Mutating an antibody Fv against a PqqD family chaperone

One aspartate stood out at this site: from its place on a helix, it paired with an antibody arginine while also lying against leucine and phenylalanine side chains. It belonged to our target, the PqqD family peptide modification chaperone from Paenibacillus macerans. Every structure and outcome here was predicted by a model, and none was measured.

The target sequence: MSNICKKIKSPCHKVQDDLYLVLSPVGNMVALNESLYFIWDNCNGRKSSHDMAVKLYDLCTNKHEININQMESDIDDAIVSLLEDQLIVRV

The starting Fv: VH: EVQLQQSGAELVRPGASVKLSCTASGFTISLVRLHWVKQRPEQGLEWIGRILVMFGIRRYAPKFQDKATITADTSSNTAYLQLSSLTSEDTAVYYCTRDDNDQTNALAYWGQGTTLTVSS VL: DIQMTQTTSSLSASLGDRVTISCRASQDISKHVNWYQQKPDGTVKLLIYYASNLQSGVPSRFSGSGSGTDYSLTISNLEQEDIATYFCQQTRRIPFTFGGGTKLEIK

H: and L: mark the antibody's heavy and light chains, and residues without a prefix are the target's. Numbering is sequential along each chain.

That aspartate was Asp74. At the start, H:Arg33 formed salt bridges with it and Asp77, H:Arg50 with Asp77, and H:Arg59 with Glu84. H:Phe55, in CDR-H2, nestled among Ser35, Leu36, Ile39, Leu56, Asp74, Ile75 and Ala78. Each candidate was built on, and compared with, the best design so far, which I'll call the template.

1. When H:I57L and H:D100Y were modeled together, the complex was essentially unaffected. Leucine covered Leu36, Ala78 and Ser81 as isoleucine had. In CDR-H3, H:Tyr100 kept the hydrogen bond to Gln70, a backbone interaction, although H:Met54 slipped off Met71. The template stayed.

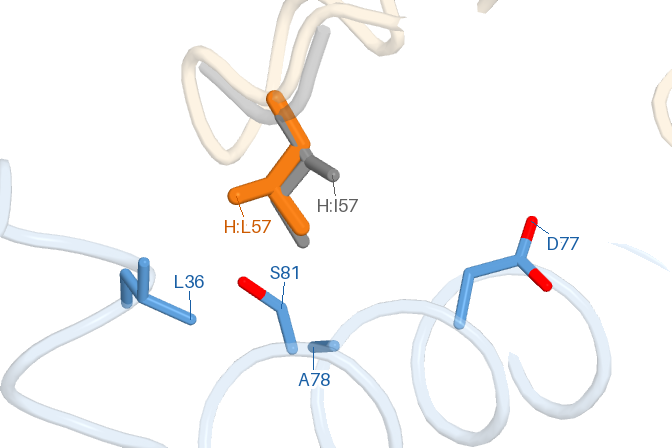
H:I57L is shown with the old side chain in gray, the new in orange, and target residues Leu36, Asp77, Ala78 and Ser81 in blue. Only one of the repeated predictions is pictured each time, with dashes for its possible hydrogen bonds; the text counts only contacts that most of the models share.

2. The short version for H:F55I: much worse predicted binding. The phenyl ring had filled a largely hydrophobic pocket, and with isoleucine the antibody could not be placed reliably. Presumably a smaller, branched side chain could not fill that space.

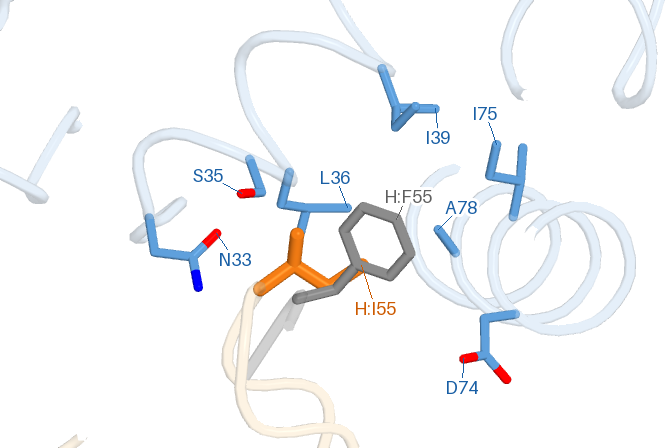
H:F55I is superimposed near Leu36, Ile39, Ile75 and Ala78.

3. What H:R59G with H:D100E did to predicted binding was reduce it sharply. Glycine gave up the salt bridge to Glu84, and H:Glu100 no longer bonded to Gln70. Since tyrosine had been tolerated in place of H:Asp100, I suspected the missing arginine, but neither mutation was tested alone.

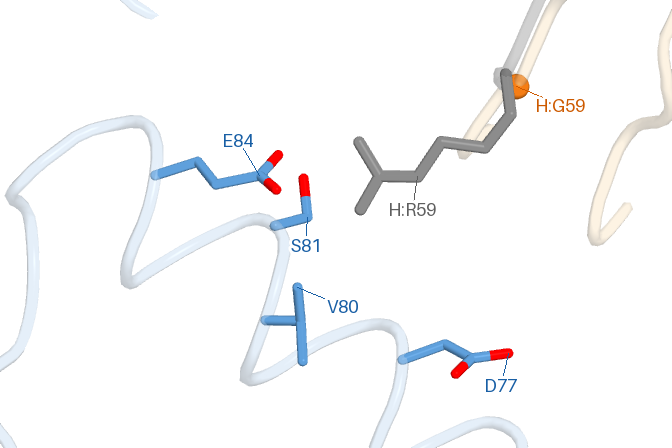
H:R59G appears beside Asp77, Val80, Ser81 and Glu84.

4. Taken alone, H:L31Y was predicted to bind more tightly than the template. In CDR-H1, leucine had rested against Glu65 and Ile66; tyrosine kept both and reached Asn62. The larger ring probably covered more of this surface, and the candidate became the template.

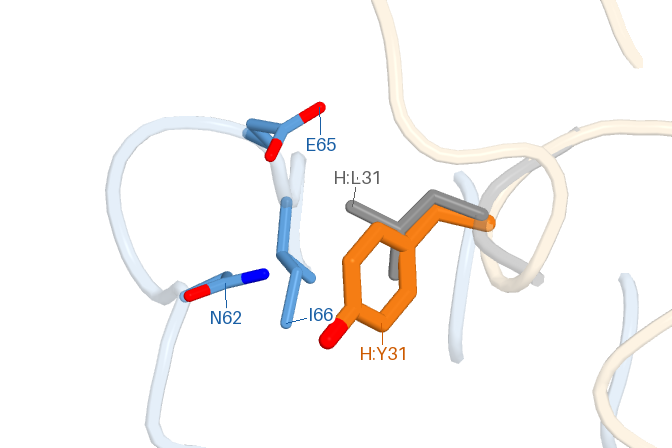
H:L31Y appears beside Asn62, Glu65 and Ile66.

5. For H:F27N with H:R33S, computed affinity declined steeply. Asparagine only grazed Glu65, as H:Phe27 had, but serine lost the arginine's bridges to Asp74 and Asp77 and its hydrogen bond to Ser73. Elsewhere in CDR-H1, H:Thr28 released Glu65 and H:Tyr31 left Asn62. New CDR-H3 contacts with Asn67, Asn69 and Gln70 apparently could not compensate.

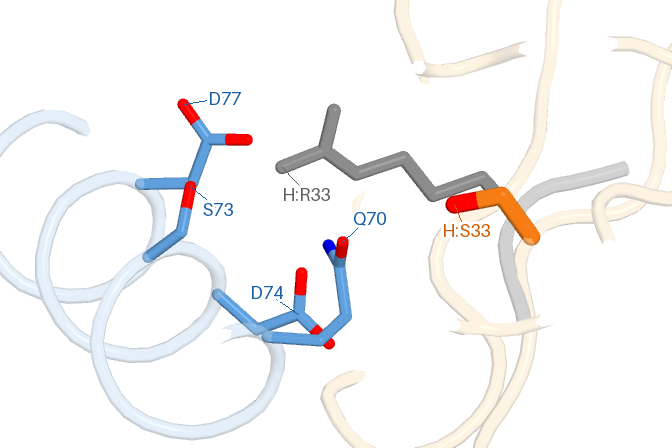
H:R33S is drawn with Gln70, Ser73, Asp74 and Asp77.

6. When H:L52R and H:I57T were modeled, the complex was strongly destabilized. Leucine had lain against Asp74 and Asp77; arginine gained a salt bridge to Asp74, while threonine kept Ala78 but lost Leu36 and Ser81. The bridges from H:Arg33 to Asp77 and H:Arg59 to Glu84 also vanished. The new charge pair seemed a poor trade for this combined disruption.

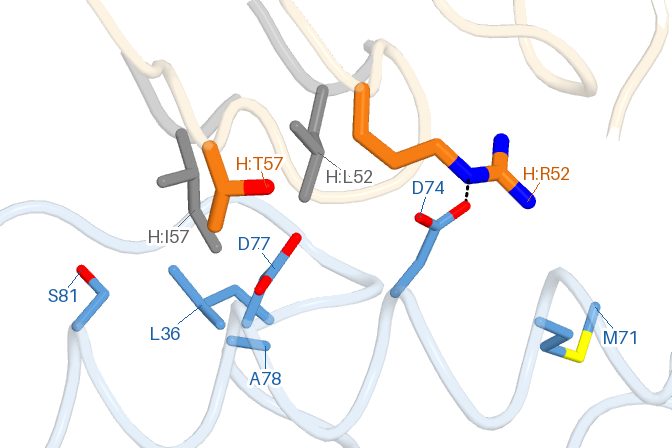
H:I57T and H:L52R are drawn with Leu36, Asp74, Asp77, Ala78 and Ser81.

7. The short version for H:R33K with H:F55I: binding was expected to be far weaker. Both the arginine facing the aspartates and the ring in the pocket were replaced, and no trustworthy complex emerged. H:F55I had been damaging by itself, so we could not tell whether lysine might stand in for arginine.

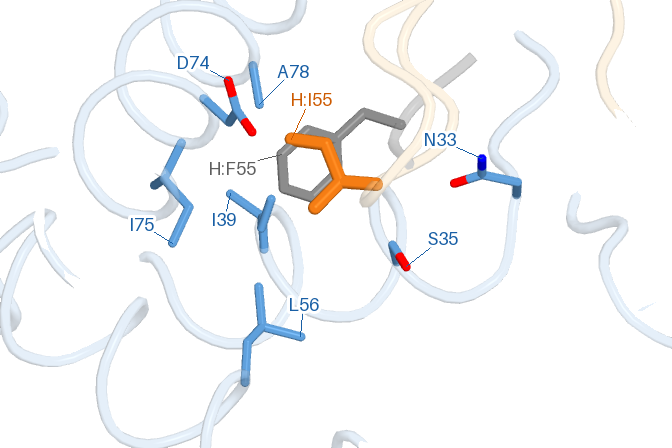
H:F55I is shown among Ile39, Leu56, Ile75 and Ala78.

8. What H:R33Q with H:I57L did to modeled binding was weaken it greatly. Leucine again preserved the isoleucine's contacts. Neutral glutamine offered only a hydrogen bond to Asp74, and H:Leu52 came away from Asp77. The loss of the arginine's salt bridges was the likelier cause.

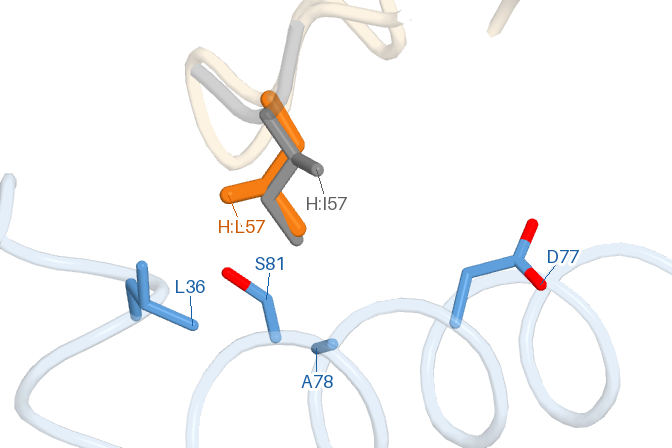
H:I57L is shown with Leu36, Asp77, Ala78 and Ser81.

9. Taken alone, H:L34M was predicted to bind about as tightly as the template. Neither side chain at this CDR-H1 position made lasting contact with the target, which may explain the indifference. The mutation was not kept.

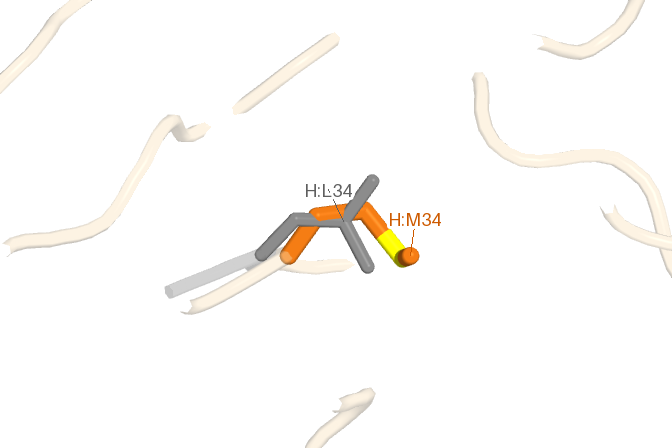
H:L34M is shown with no target residue close enough to draw.

10. For H:M54N with H:G56T, predicted affinity fell a long way. Methionine had touched Met71 and made a backbone hydrogen bond to Asn33, which the glycine just brushed. The candidate had no dependable binding geometry. Lost hydrophobic contact or reduced backbone freedom beside H:Phe55 could have been responsible.

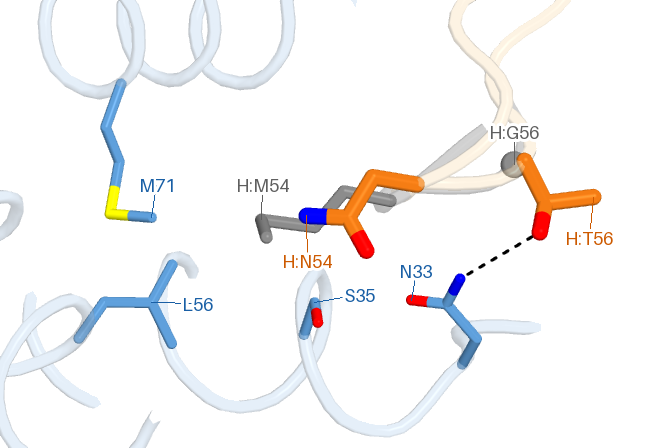
H:M54N and H:G56T appear with Asn33, Ser35, Leu56 and Met71.

11. When H:Y31K and H:R33I were modeled, the complex was severely destabilized. The mutations removed the ring lying on Asn62, Glu65 and Ile66 along with the charge facing Asp74 and Asp77. The resulting structure was too uncertain to read, and the blame could not be divided.

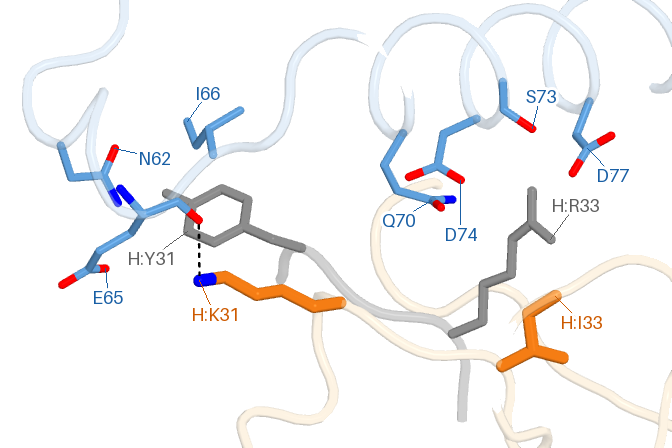
H:Y31K and H:R33I appear with Asn62, Glu65, Ile66, Asp74 and Asp77.

12. The short version for H:D102L: no real change in predicted binding. Aspartate had leaned on Gln70 and Ser73; with leucine there was a backbone hydrogen bond to Gln70 instead, and H:Asn101 settled against that glutamine. CDR-H3 seemed to exchange comparable contacts, and the template stayed.

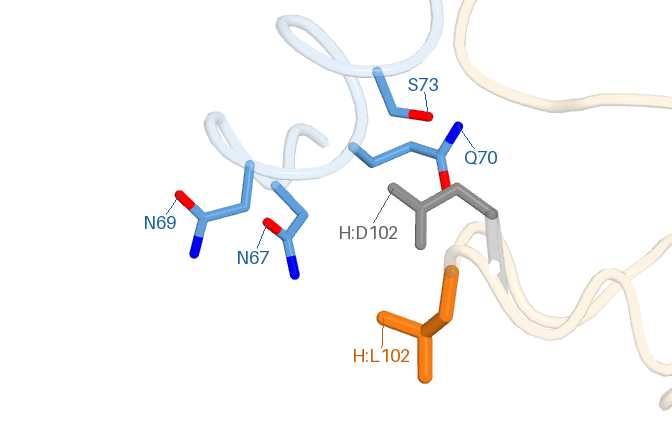
H:D102L is drawn with Asn67, Asn69, Gln70 and Ser73.

13. What H:N101P with H:N105D did to predicted binding was improve it. H:Asn101 had only skimmed Gln70, whereas proline made a backbone hydrogen bond to Asn67. Neither H:Asn105 nor its replacement steadily engaged the target. Proline may have stiffened CDR-H3 in a useful shape, though the mutations were not separated. Both entered the template.

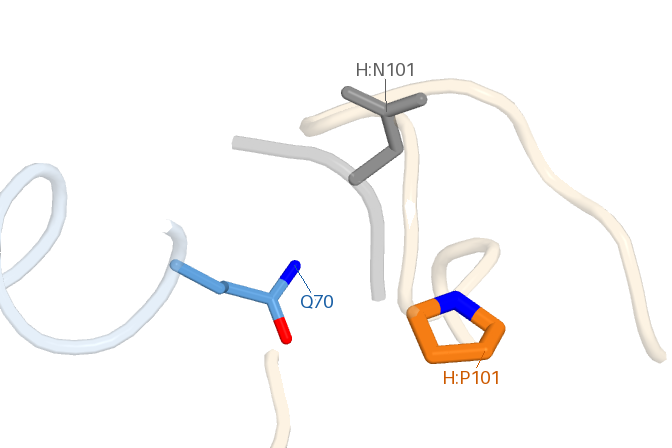
H:N101P is superimposed near Gln70.

14. Taken together, H:T104P and L:T91V were expected to bind about as tightly as the template. Proline, like threonine, scarcely reached Gln70, and the CDR-L3 position had no persistent target contact either way. H:Arg33 lost its bridge to Asp77, suggesting that this one link was dispensable here. Neither mutation was kept.

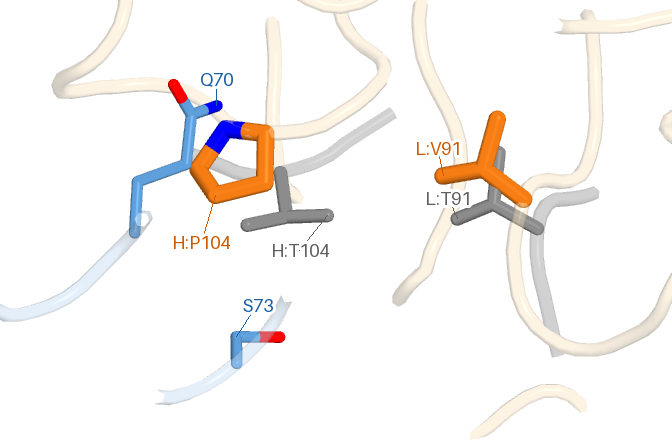
H:T104P and L:T91V are shown with Gln70 and Ser73.

15. For H:R33I, computed affinity declined heavily. The hydrogen bond to Ser73 and the bridges to Asp74 and Asp77 gave way to a faint touch on Asp74. This mutation stood alone, so the cost belonged to this position. Isoleucine presumably lacked the reach and charge that the acidic patch called for.

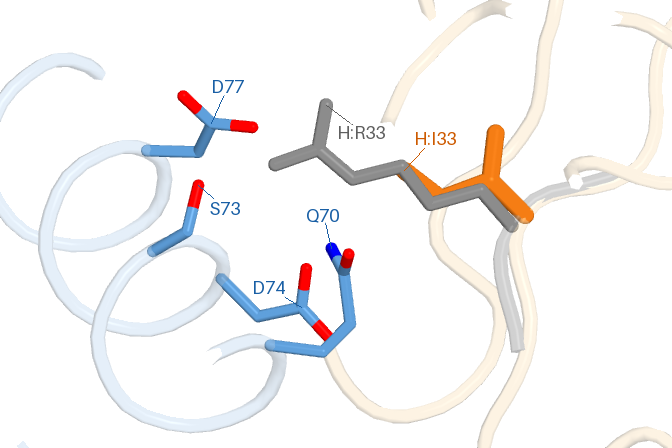
H:R33I is shown with Gln70, Ser73, Asp74 and Asp77.

16. When H:L52I and H:D99N were modeled, the complex was stabilized. Isoleucine lay against Asp74 and Asp77 as leucine had, while asparagine turned a marginal contact with Gln70 into a hydrogen bond. H:Ile57 lost Leu36, and H:Pro101 its bond to Asn67. The new bond, less negative charge near an acidic helix, or a better isoleucine fit may have outweighed those losses. Both mutations joined the template.

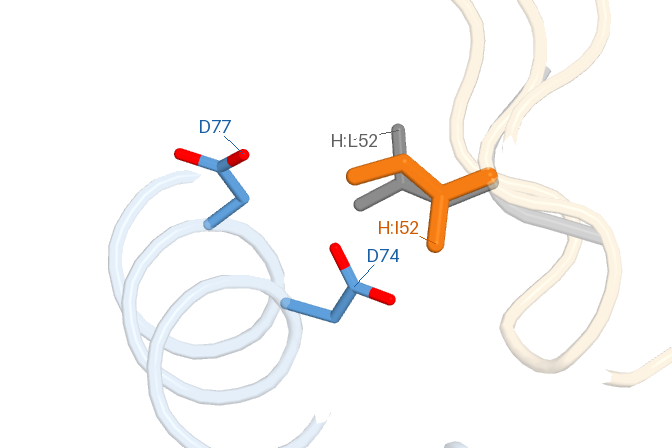
H:L52I appears beside Asp74 and Asp77.

17. The short version for H:T104V: predicted binding held steady. Threonine had hardly met Gln70 and Ser73, whereas valine sat against Gln70. H:Ile57 regained Leu36, and H:Pro101 its bond to Asn67. The contacts did not explain why these gains brought no benefit, and the template stayed.

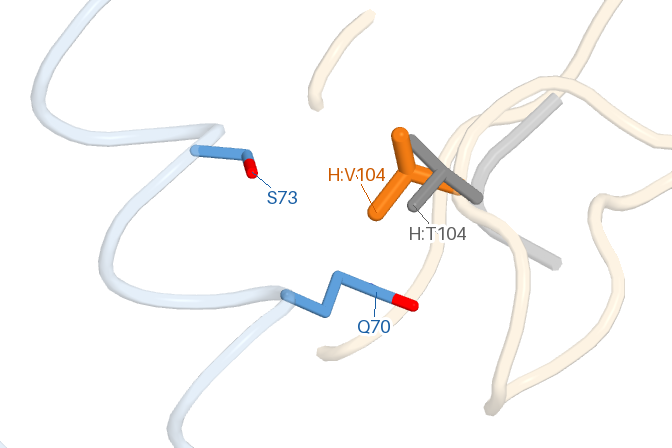
H:T104V appears beside Gln70 and Ser73.

The best design overall was candidate 16, carrying H:L31Y, H:L52I, H:D99N, H:N101P and H:N105D. It was predicted to bind far better than the starting Fv, with a confidently modeled interface.

Its sequence: VH: EVQLQQSGAELVRPGASVKLSCTASGFTISYVRLHWVKQRPEQGLEWIGRIIVMFGIRRYAPKFQDKATITADTSSNTAYLQLSSLTSEDTAVYYCTRNDPDQTDALAYWGQGTTLTVSS VL: DIQMTQTTSSLSASLGDRVTISCRASQDISKHVNWYQQKPDGTVKLLIYYASNLQSGVPSRFSGSGSGTDYSLTISNLEQEDIATYFCQQTRRIPFTFGGGTKLEIK

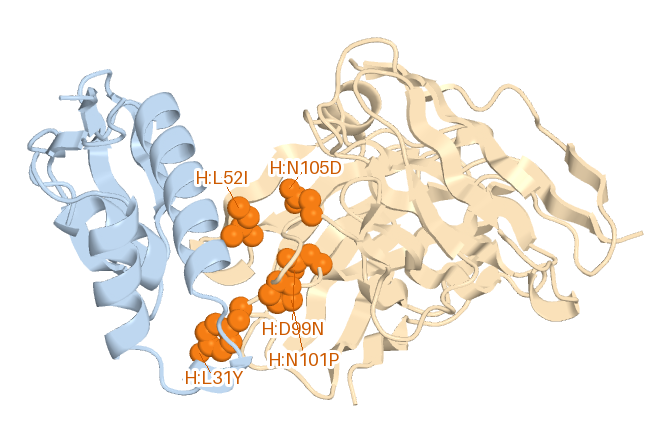
The whole final complex shows the target in pale blue, the binder in pale orange, and side chains that differ from the start as orange spheres.

So what did this target want? The predictions favored a heavy-chain interface built around an aromatic ring, H:Phe55, in the hydrophobic pocket and a long, positive side chain, H:Arg33, at Asp74 and Asp77. H:Arg50 and H:Arg59 extended the charge pairing along the helix, although the first was never varied and the second never alone. Hydrophobic H:Ile52, H:Met54 and H:Ile57 supplied the surrounding packing, with leucine tolerated in place of H:Ile57.

Around that core, the predictions favored the broad ring of H:Tyr31 against Asn62, Glu65 and Ile66. They also favored designs with neutral H:Asn99 and rigid H:Pro101 near Gln70 and Asn67, each introduced alongside another mutation. The changes at H:Leu34, H:Asp102 and H:Thr104 made little difference.

Above all, the predictions argued against trading the pocket ring for a smaller branched side chain or removing the charge of H:Arg33. On the less direct evidence of paired mutations, they also discouraged removing H:Arg59 or putting polar and charged residues into the hydrophobic stretch of CDR-H2, even where a new salt bridge formed.